# Fitting a minibinder to a charged helical surface

An oily patch surrounded by charges asks two things of a binder. It must cover the patch with nonpolar side chains, and it must offer partners to the charged groups it shields from water along the way. This site, on a reverse transcriptase RNase H-like domain-containing protein from Austropuccinia psidii MF-1, posed that problem with a leucine and an isoleucine set among lysines, arginines and a glutamate.

The target sequence: MPDFKLPFKLYTDASGDGFGASLHQVQVLNDKPVEGPISFISRQIKPTEARYGASQMECLCLVWALEELNYFLEGCAFEVITDFTTVKLLLNMKTPKRHMLRWQIAIQENRGNMTIFHKDGNIYKNCRFTKQMAITESY

The starting 79-residue minibinder: SKELKLKVAKQYLKMVEARLNGEPYFNEETGETIVFGKDAAANYPFQRKLTPEDEADLKDIIPWLKKKIARLEAEIAAQ

The predicted pose of the binder on its target:
Amino acid sequence: MPDFKLPFKLYTDASGDGFGASLHQVQVLNDKPVEGPISFISRQIKPTEARYGASQMECLCLVWALEELNYFLEGCAFEVITDFTTVKLLLNMKTPKRHMLRWQIAIQENRGNMTIFHKDGNIYKNCRFTKQMAITESY
Amino acid sequence: SKELKLKVAKQYLKMVEARLNGEPYFNEETGETIVFGKDAAANYPFQRKLTPEDEADLKDIIPWLKKKIARLEAEIAAQ
Repeated sequence: MPDFKLPFKLYTDASGDGFGASLHQVQVLNDKPVEGPISFISRQIKPTEARYGASQMECLCLVWALEELNYFLEGCAFEVITDFTTVKLLLNMKTPKRHMLRWQIAIQENRGNMTIFHKDGNIYKNCRFTKQMAITESY
Repeated sequence: SKELKLKVAKQYLKMVEARLNGEPYFNEETGETIVFGKDAAANYPFQRKLTPEDEADLKDIIPWLKKKIARLEAEIAAQ
């Protein structure tokens, strides 16, 4: 029951053996806001991914969810509830590996429509393209 | 939006090439110029020098970015 004129909410969570994401939407039903589920996706990590650290797994989970749910998200405003500290570290990484550069690009492609919230409810601005990948976050 | 995807891909390509060549990168969105590269890092103590591994990783993404840009340009032109 998605309404493509209303914003979506995307929740992501990476755990030891897999990725999970749930897509929700708040709709007004009987004059009351009601948050309802739209889609749930999950997958197990691949053997090549098992070597990634926890922060890389959180970032990859977000990238994966954006790609898998693109049908709903393309052209729509949406909020992401995830580990924003980890996403911020990725976007400001000084010497990203090739796969992390691809992840940065995937996240930045959505910056016009995406607002990222930290899991504890703190609000953060949309991801913006920055080229100071090394300077302010090196320590 | 295919236009934003194209913009992002072009920005990353310019930045990667500037960093590999040790040339300044001007970010049109922020109005800031960033000086990268091996010699620039010595003059800006907060920027890190590229290792040979870092250079290889940046070089590896360039063909991927160029292919992505060409595809996006073709798709936009076909609209």

Every structure and outcome here came from computer predictions of the interface, not from measurement.

At the start, the binder's two helices lay against the target's L101 and I105. The target's K94, K97 and R98 flanked one end of this patch, and its E109 and R111 the other. Each round applied mutations to the best design so far, the incumbent.

## Round 1: S1E+E29K+R48Y

All three binder positions were in loops. S1 grazed the target's E74, E29 formed a salt bridge with its R111, and R48 sat near its similarly charged K94.

The variant ranked worse and was dropped. It had no reliable binding pose, leaving no contacts to inspect. Placing lysine opposite an arginine plausibly turned attraction into repulsion, though the other mutations may have contributed.

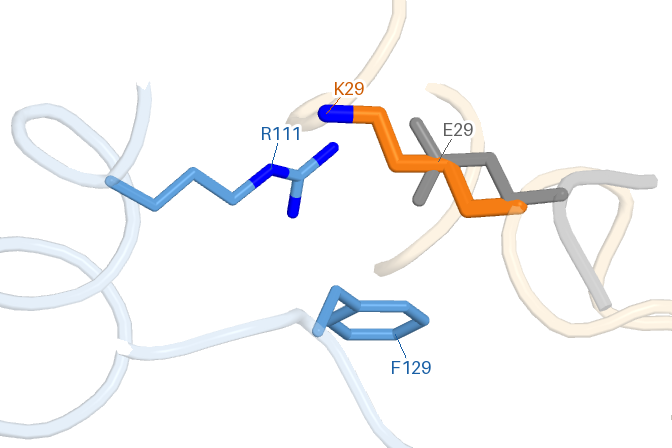
E29K laid onto the earlier design's pose, with the old side chain in gray, the new one in orange and the target's R111 and F129 in blue. Dashes in these pictures mark polar contacts in a single prediction; the text counts only contacts that most of the models share.

## Round 2: K7R

K7, on the binder's first helix, held a positive charge close to the target's R111.

Predicted binding was essentially unchanged, so the incumbent stayed. The pose shifted, but R7 remained near R111. Exchanging one positive side chain for another presumably left the mismatch intact.

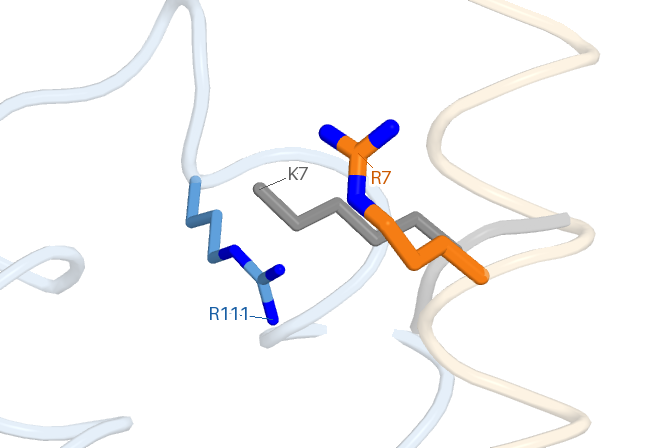
K7R beside the target's R111.

## Round 3: Q11W+R19E+Q47R

On the binder's first helix, Q11 hydrogen-bonded to the target's R111 and R19 brushed its T95. The loop residue Q47 just reached the target's I135.

This combination ranked worse and was discarded. The variant could not be placed with confidence. A bulky tryptophan may have fitted poorly beside R111, but two charge changes came with it, so the cause remained open.

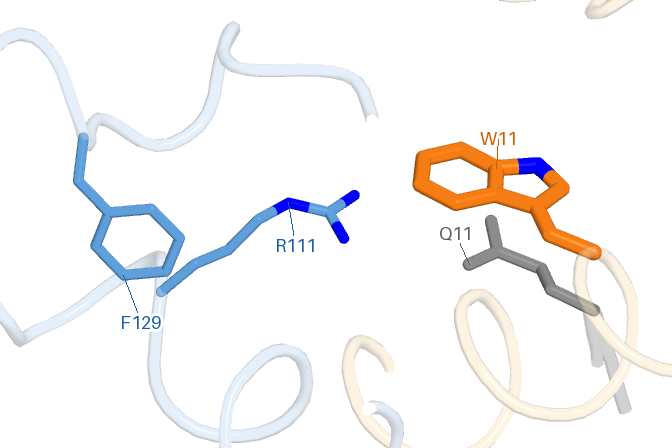
Q11W with the target's R111 and F129.

## Round 4: E29D+V35Y+F46E

Among these binder loop residues, E29 paired with the target's R111, V35 had no consistent partner, and F46 skimmed the target's S138.

Predicted binding became far stronger, making this the new incumbent. In a shifted pose, D29 kept the salt bridge, E46 rested against the target's K94, and Y35 made no lasting contact. The binder's R19 and D57 gained packing on the target's T95 and R98, respectively. Meanwhile, its L4 and V8 drew away from the target's E109, and Q11 lost its hydrogen bond.

An acid probably suited the target's lysine-bearing loop better than phenylalanine did, although no single mutation could be credited.

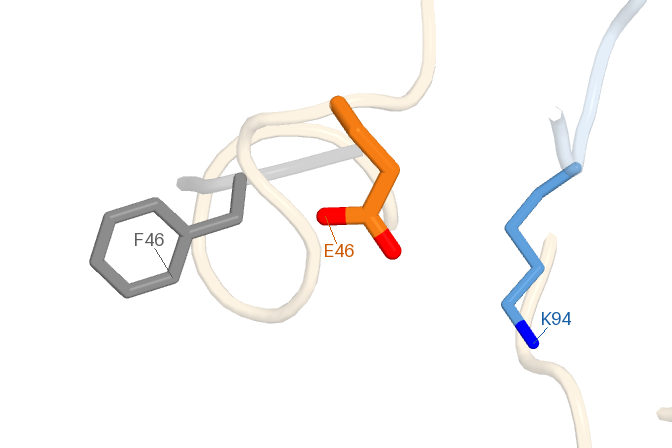
F46E near the target's K94, with the old binder laid onto the new pose.

## Round 5: F36Y

The binder's loop residue F36 made only glancing contact with the target's K94.

The variant ranked better and was carried forward. Y36 hydrogen-bonded to the backbone of K94, suggesting that the ring was already well placed and lacked only a hydroxyl. Elsewhere, the binder's V8 regained the target's E109, V16 packed against its L101, and E46 hydrogen-bonded to its T95.

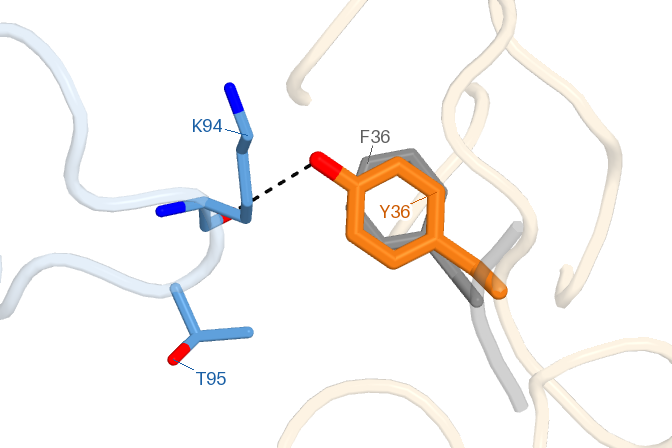
F36Y with the target's K94 and T95.

## Round 6: V16L+D29N+W64I

The binder's V16 touched the target's L101 from the first helix, and D29 bridged to its R111. W64, on the second helix, covered the target's R102 and I105.

Predicted binding was far weaker, and the incumbent stood. No dependable pose emerged. Neutralizing the acid, shrinking the tryptophan and crowding position 16 were all plausible causes that this round could not separate.

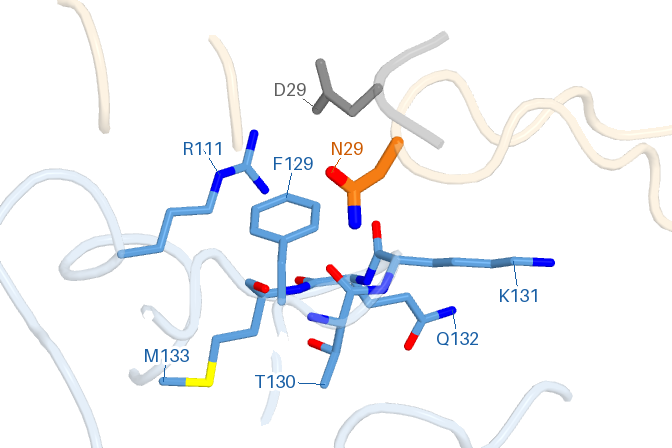
D29N laid onto the earlier design's pose, near the target's R111 and F129 through M133.

## Round 7: R19Q+Q47R+E53L

These binder residues all faced one target loop. R19 lay against its T95, Q47 against its K94 and T95, and E53, on the second helix, formed a salt bridge with its K97.

The set ranked far worse and was rejected. Q19 only brushed the loop, L53 had no stable contact, and R47 pressed a positive charge against K94. The binder's Y36 and E46 lost their hydrogen bonds, and V16 left the target's L101. Adding a base while removing an acid likely made a poor match for this positive loop.

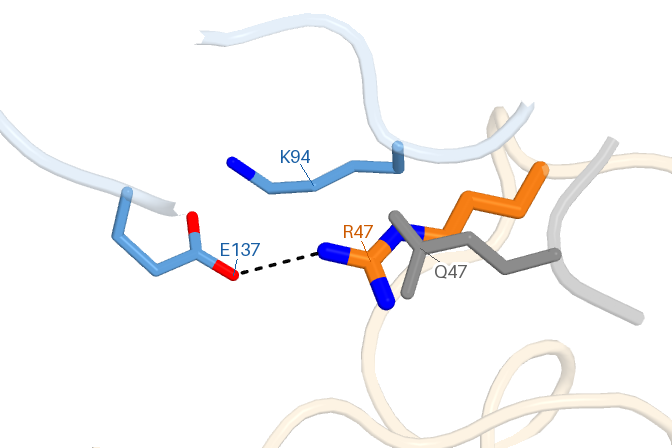
Q47R with the target's K94 and E137, the old binder laid onto the new pose.

## Round 8: L4F+E53Y+L65M

L4, early in the binder's first helix, leaned on the target's R111. On the second helix, E53 paired with the target's K97 and L65 grazed its I105.

The incumbent remained, as predicted binding fell sharply. F4 reached both E109 and R111 on the target, M65 stayed marginal, and Y53 lost hold of K97. The binder's Y12 gained the target's Q108, but V8 lost its contact with I105, and E46's hydrogen bond to the target's T95 gave way to a backbone one. The added packing may have been too little to offset the lost salt bridge and central contact.

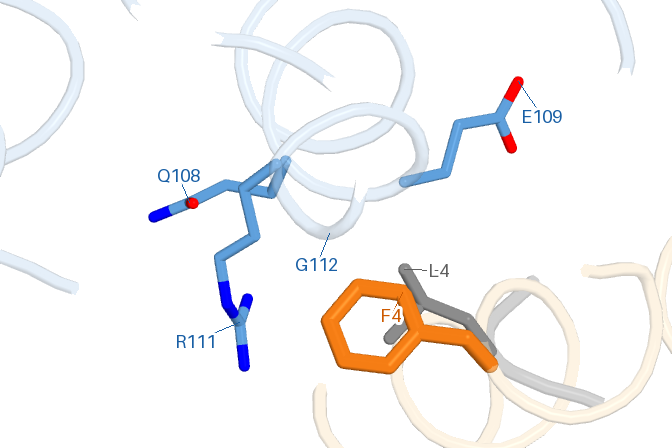
L4F with the target's Q108, E109, R111 and G112.

## Round 9: Q47H

The binder's Q47 nestled against K94 and T95 in the target loop.

Histidine ranked worse, so glutamine stayed. H47 scarcely reached K94, and the binder also lost I34's packing and Y36's hydrogen bond there. Its V16 left the target's L101, while L4 and L65 gained the target's E109 and I105. The rigid ring may have fitted the loop less well than a flexible chain, unsettling nearby contacts.

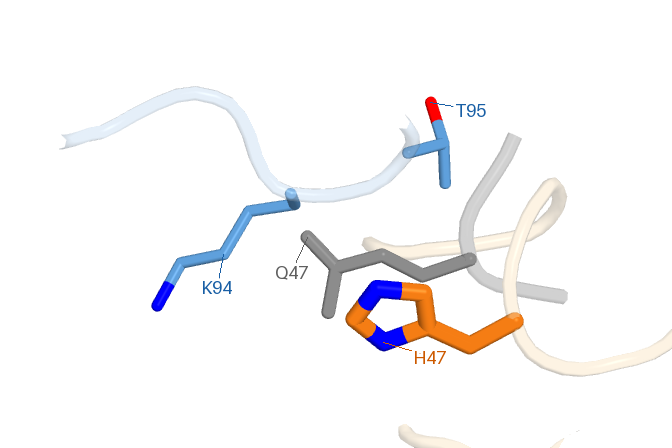
Q47H beside the target's K94 and T95.

## Round 10: V8W+Q11W+E32D

On the binder's first helix, V8 sat among the target's I105, Q108 and E109, and Q11 lightly touched its R111. E32, on the second strand, formed a salt bridge with the target's K94.

These mutations ranked far worse and were not kept. With no credible pose, the reason was uncertain. Tryptophan may have overfilled valine's space, and the shorter acid may have fallen short of K94.

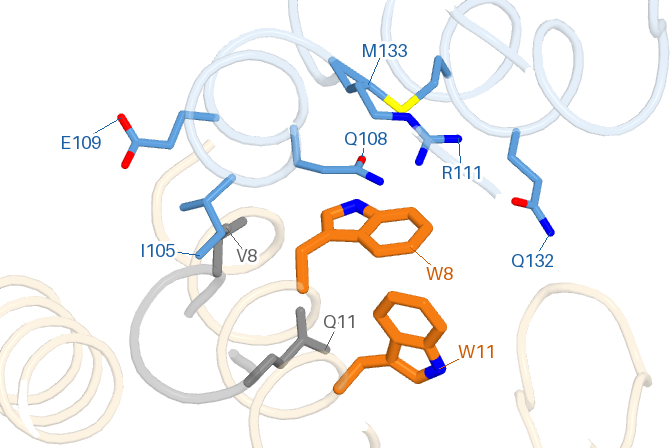
V8W and Q11W with target residues including I105, Q108, E109 and R111.

## Round 11: M15K

In the incumbent, the first helix's M15 made only faint contact with the target's L101.

The ranking hardly moved, and methionine was retained. K15 skirted the target's M93 and Q104, as might be expected of a peripheral position. The hydrogen bond from the binder's E46 to the target's T95 disappeared, suggesting that it mattered little.

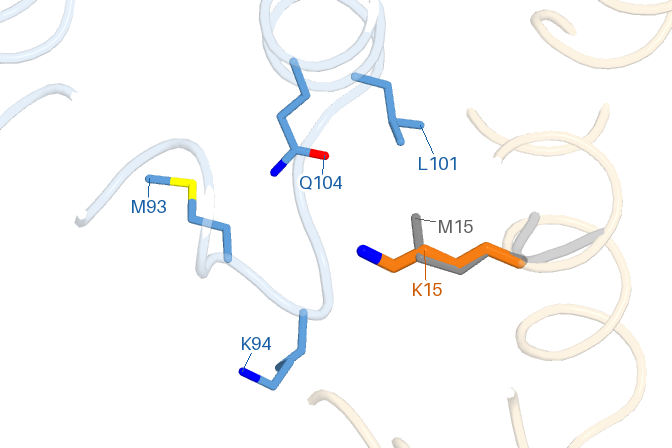
M15K with the target's M93, K94, L101 and Q104.

## Round 12: L4D+E53M+D60L

The binder's L4 rested on the target's R111. Its second-helix acids E53 and D60 formed salt bridges with the target's K97 and R98, respectively.

Much weaker predicted binding ruled this variant out. L60 still lay against R98 but could not pair with its charge, M53 found no steady partner, and D4 only grazed the target's E109. The binder gained hydrogen bonds through Q11 and R19 and packing through Y44, while losing Y36's hydrogen bond. Removing acids from opposite a positive surface was a likely part of the cost.

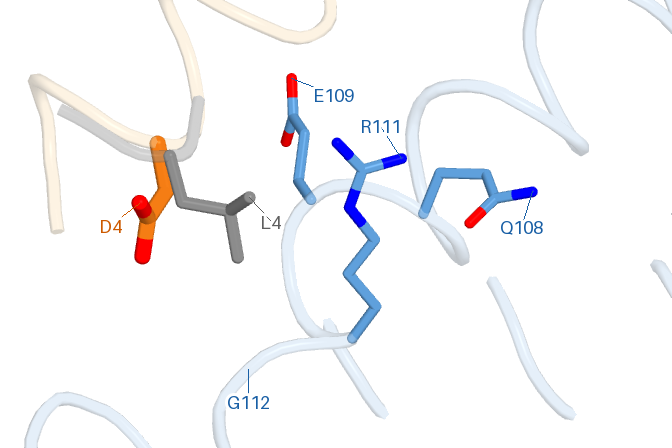
L4D with the target's Q108, E109, R111 and G112.

## Round 13: K5V+Y12E+E32D

From the binder's first helix, K5 touched the target's E109, while Y12 covered its L101, Q104 and I105 and hydrogen-bonded to Q104. The binder's E32 paired with the target's K94.

The design ranked far worse and was set aside. Its position on the target was unresolved. Replacing a central aromatic ring with a charge that is costly to bury seemed the likeliest cause, though Y12E was not tested alone.

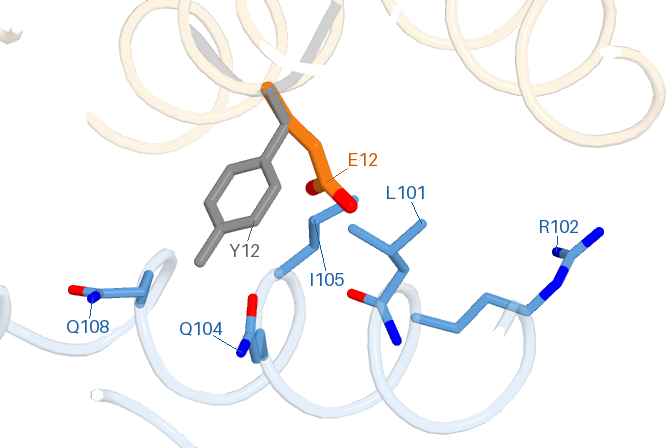
Y12E laid onto the earlier design's pose, with the target's L101, R102, Q104, I105 and Q108.

## Round 14: N21K+A42P+I61F

Neither N21, on the binder's first helix, nor A42, in a loop, consistently touched the target. I61, on the second helix, contacted the target's L101.

Predicted binding strengthened, and all three mutations entered the incumbent. F61 spread across the target's R98, L101, R102 and I105, while the binder's D60 and W64 gave up packing on R98 and I105, respectively. K21 and P42 still made no steady contact. That pointed to the broader ring covering the patch more fully, although indirect effects of the other two remained possible.

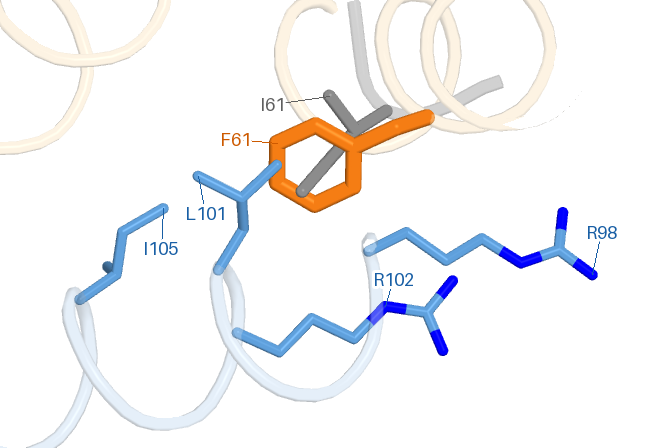
I61F with the target's R98, L101, R102 and I105.

## Round 15: V8I+N27K+F61I

The binder's V8 lay against the target's I105 and Q108, and F61 spanned the central patch. N27, on the binder's first strand, had no regular contact.

This variant ranked far below the incumbent and was dropped. I61 reached only the target's R98 and L101, and I8 moved off I105 to touch Q108, E109 and R111. The binder's W64 regained I105, but its D29 salt bridge, V16 packing and R19 hydrogen bond to the target's P96 backbone were lost. The result fitted a preference for phenylalanine at 61, though extra bulk at 8 could also have hurt.

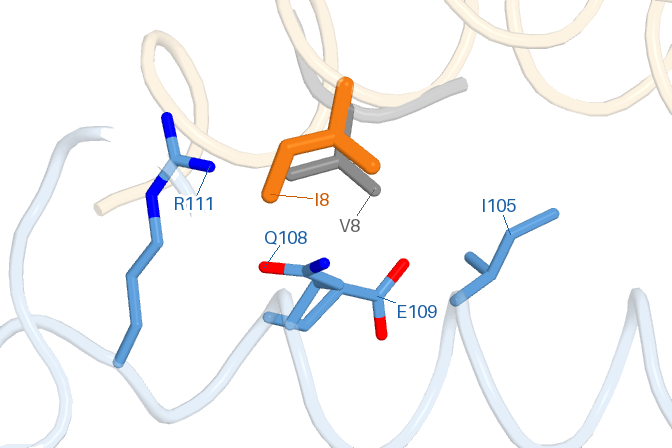
V8I with the target's I105, Q108, E109 and R111.

## Round 16: A41P+N43D+Q47L

Of these binder loop residues, only Q47 had a steady contact, with the target's K94.

Predicted binding stayed about level, and the incumbent was kept. P41 and D43 remained unengaged, while L47 lay against the target's K94 and T95. Position 47 therefore seemed to depend more on fit than on glutamine's amide.

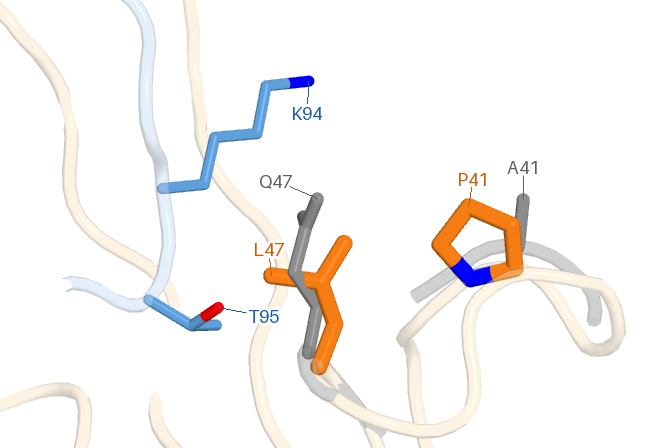
Q47L and A41P with the target's K94 and T95.

## The final design and what this target wants

The best design came from round 14 and ranked far better than the start, with a confidently predicted interface. It carried N21K+E29D+V35Y+F36Y+A42P+F46E+I61F.

Its sequence: SKELKLKVAKQYLKMVEARLKGEPYFNEDTGETIYYGKDAAPNYPEQRKLTPEDEADLKDFIPWLKKKIARLEAEIAAQ

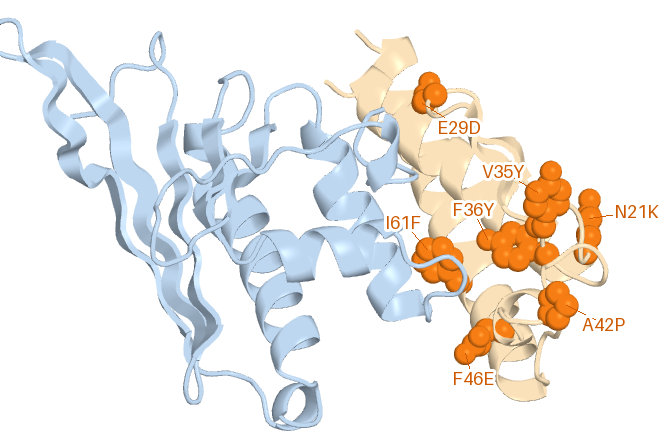
The final complex, with the target in pale blue, the binder in pale orange and side chains that differ from the start as orange spheres.

At the center, the predictions favored nonpolar cover for the target's L101 and I105: aromatic rings at binder positions 12 and 61, small valines at 8 and 16, and W64 alongside on the target's R102. Along the target loop, they favored tyrosine at binder position 36 to bond with the K94 backbone, the only gain traced to a single mutation. The binder's R19, I34, E46 and Q47 also lined that loop, with leucine tolerated at 47 and histidine disfavored.

Around the rim, the predictions favored complementary charges. The binder's D29 paired with the target's R111, D54 with its K97, D57 and D60 with its R98, and K68 with its E109. The changes to avoid were removing acids at binder positions 29, 53 or 60, enlarging the central valines, putting a charge at 12, and shrinking the rings at 61 or 64. Each was tried only alongside other mutations, so these warnings remain inferences.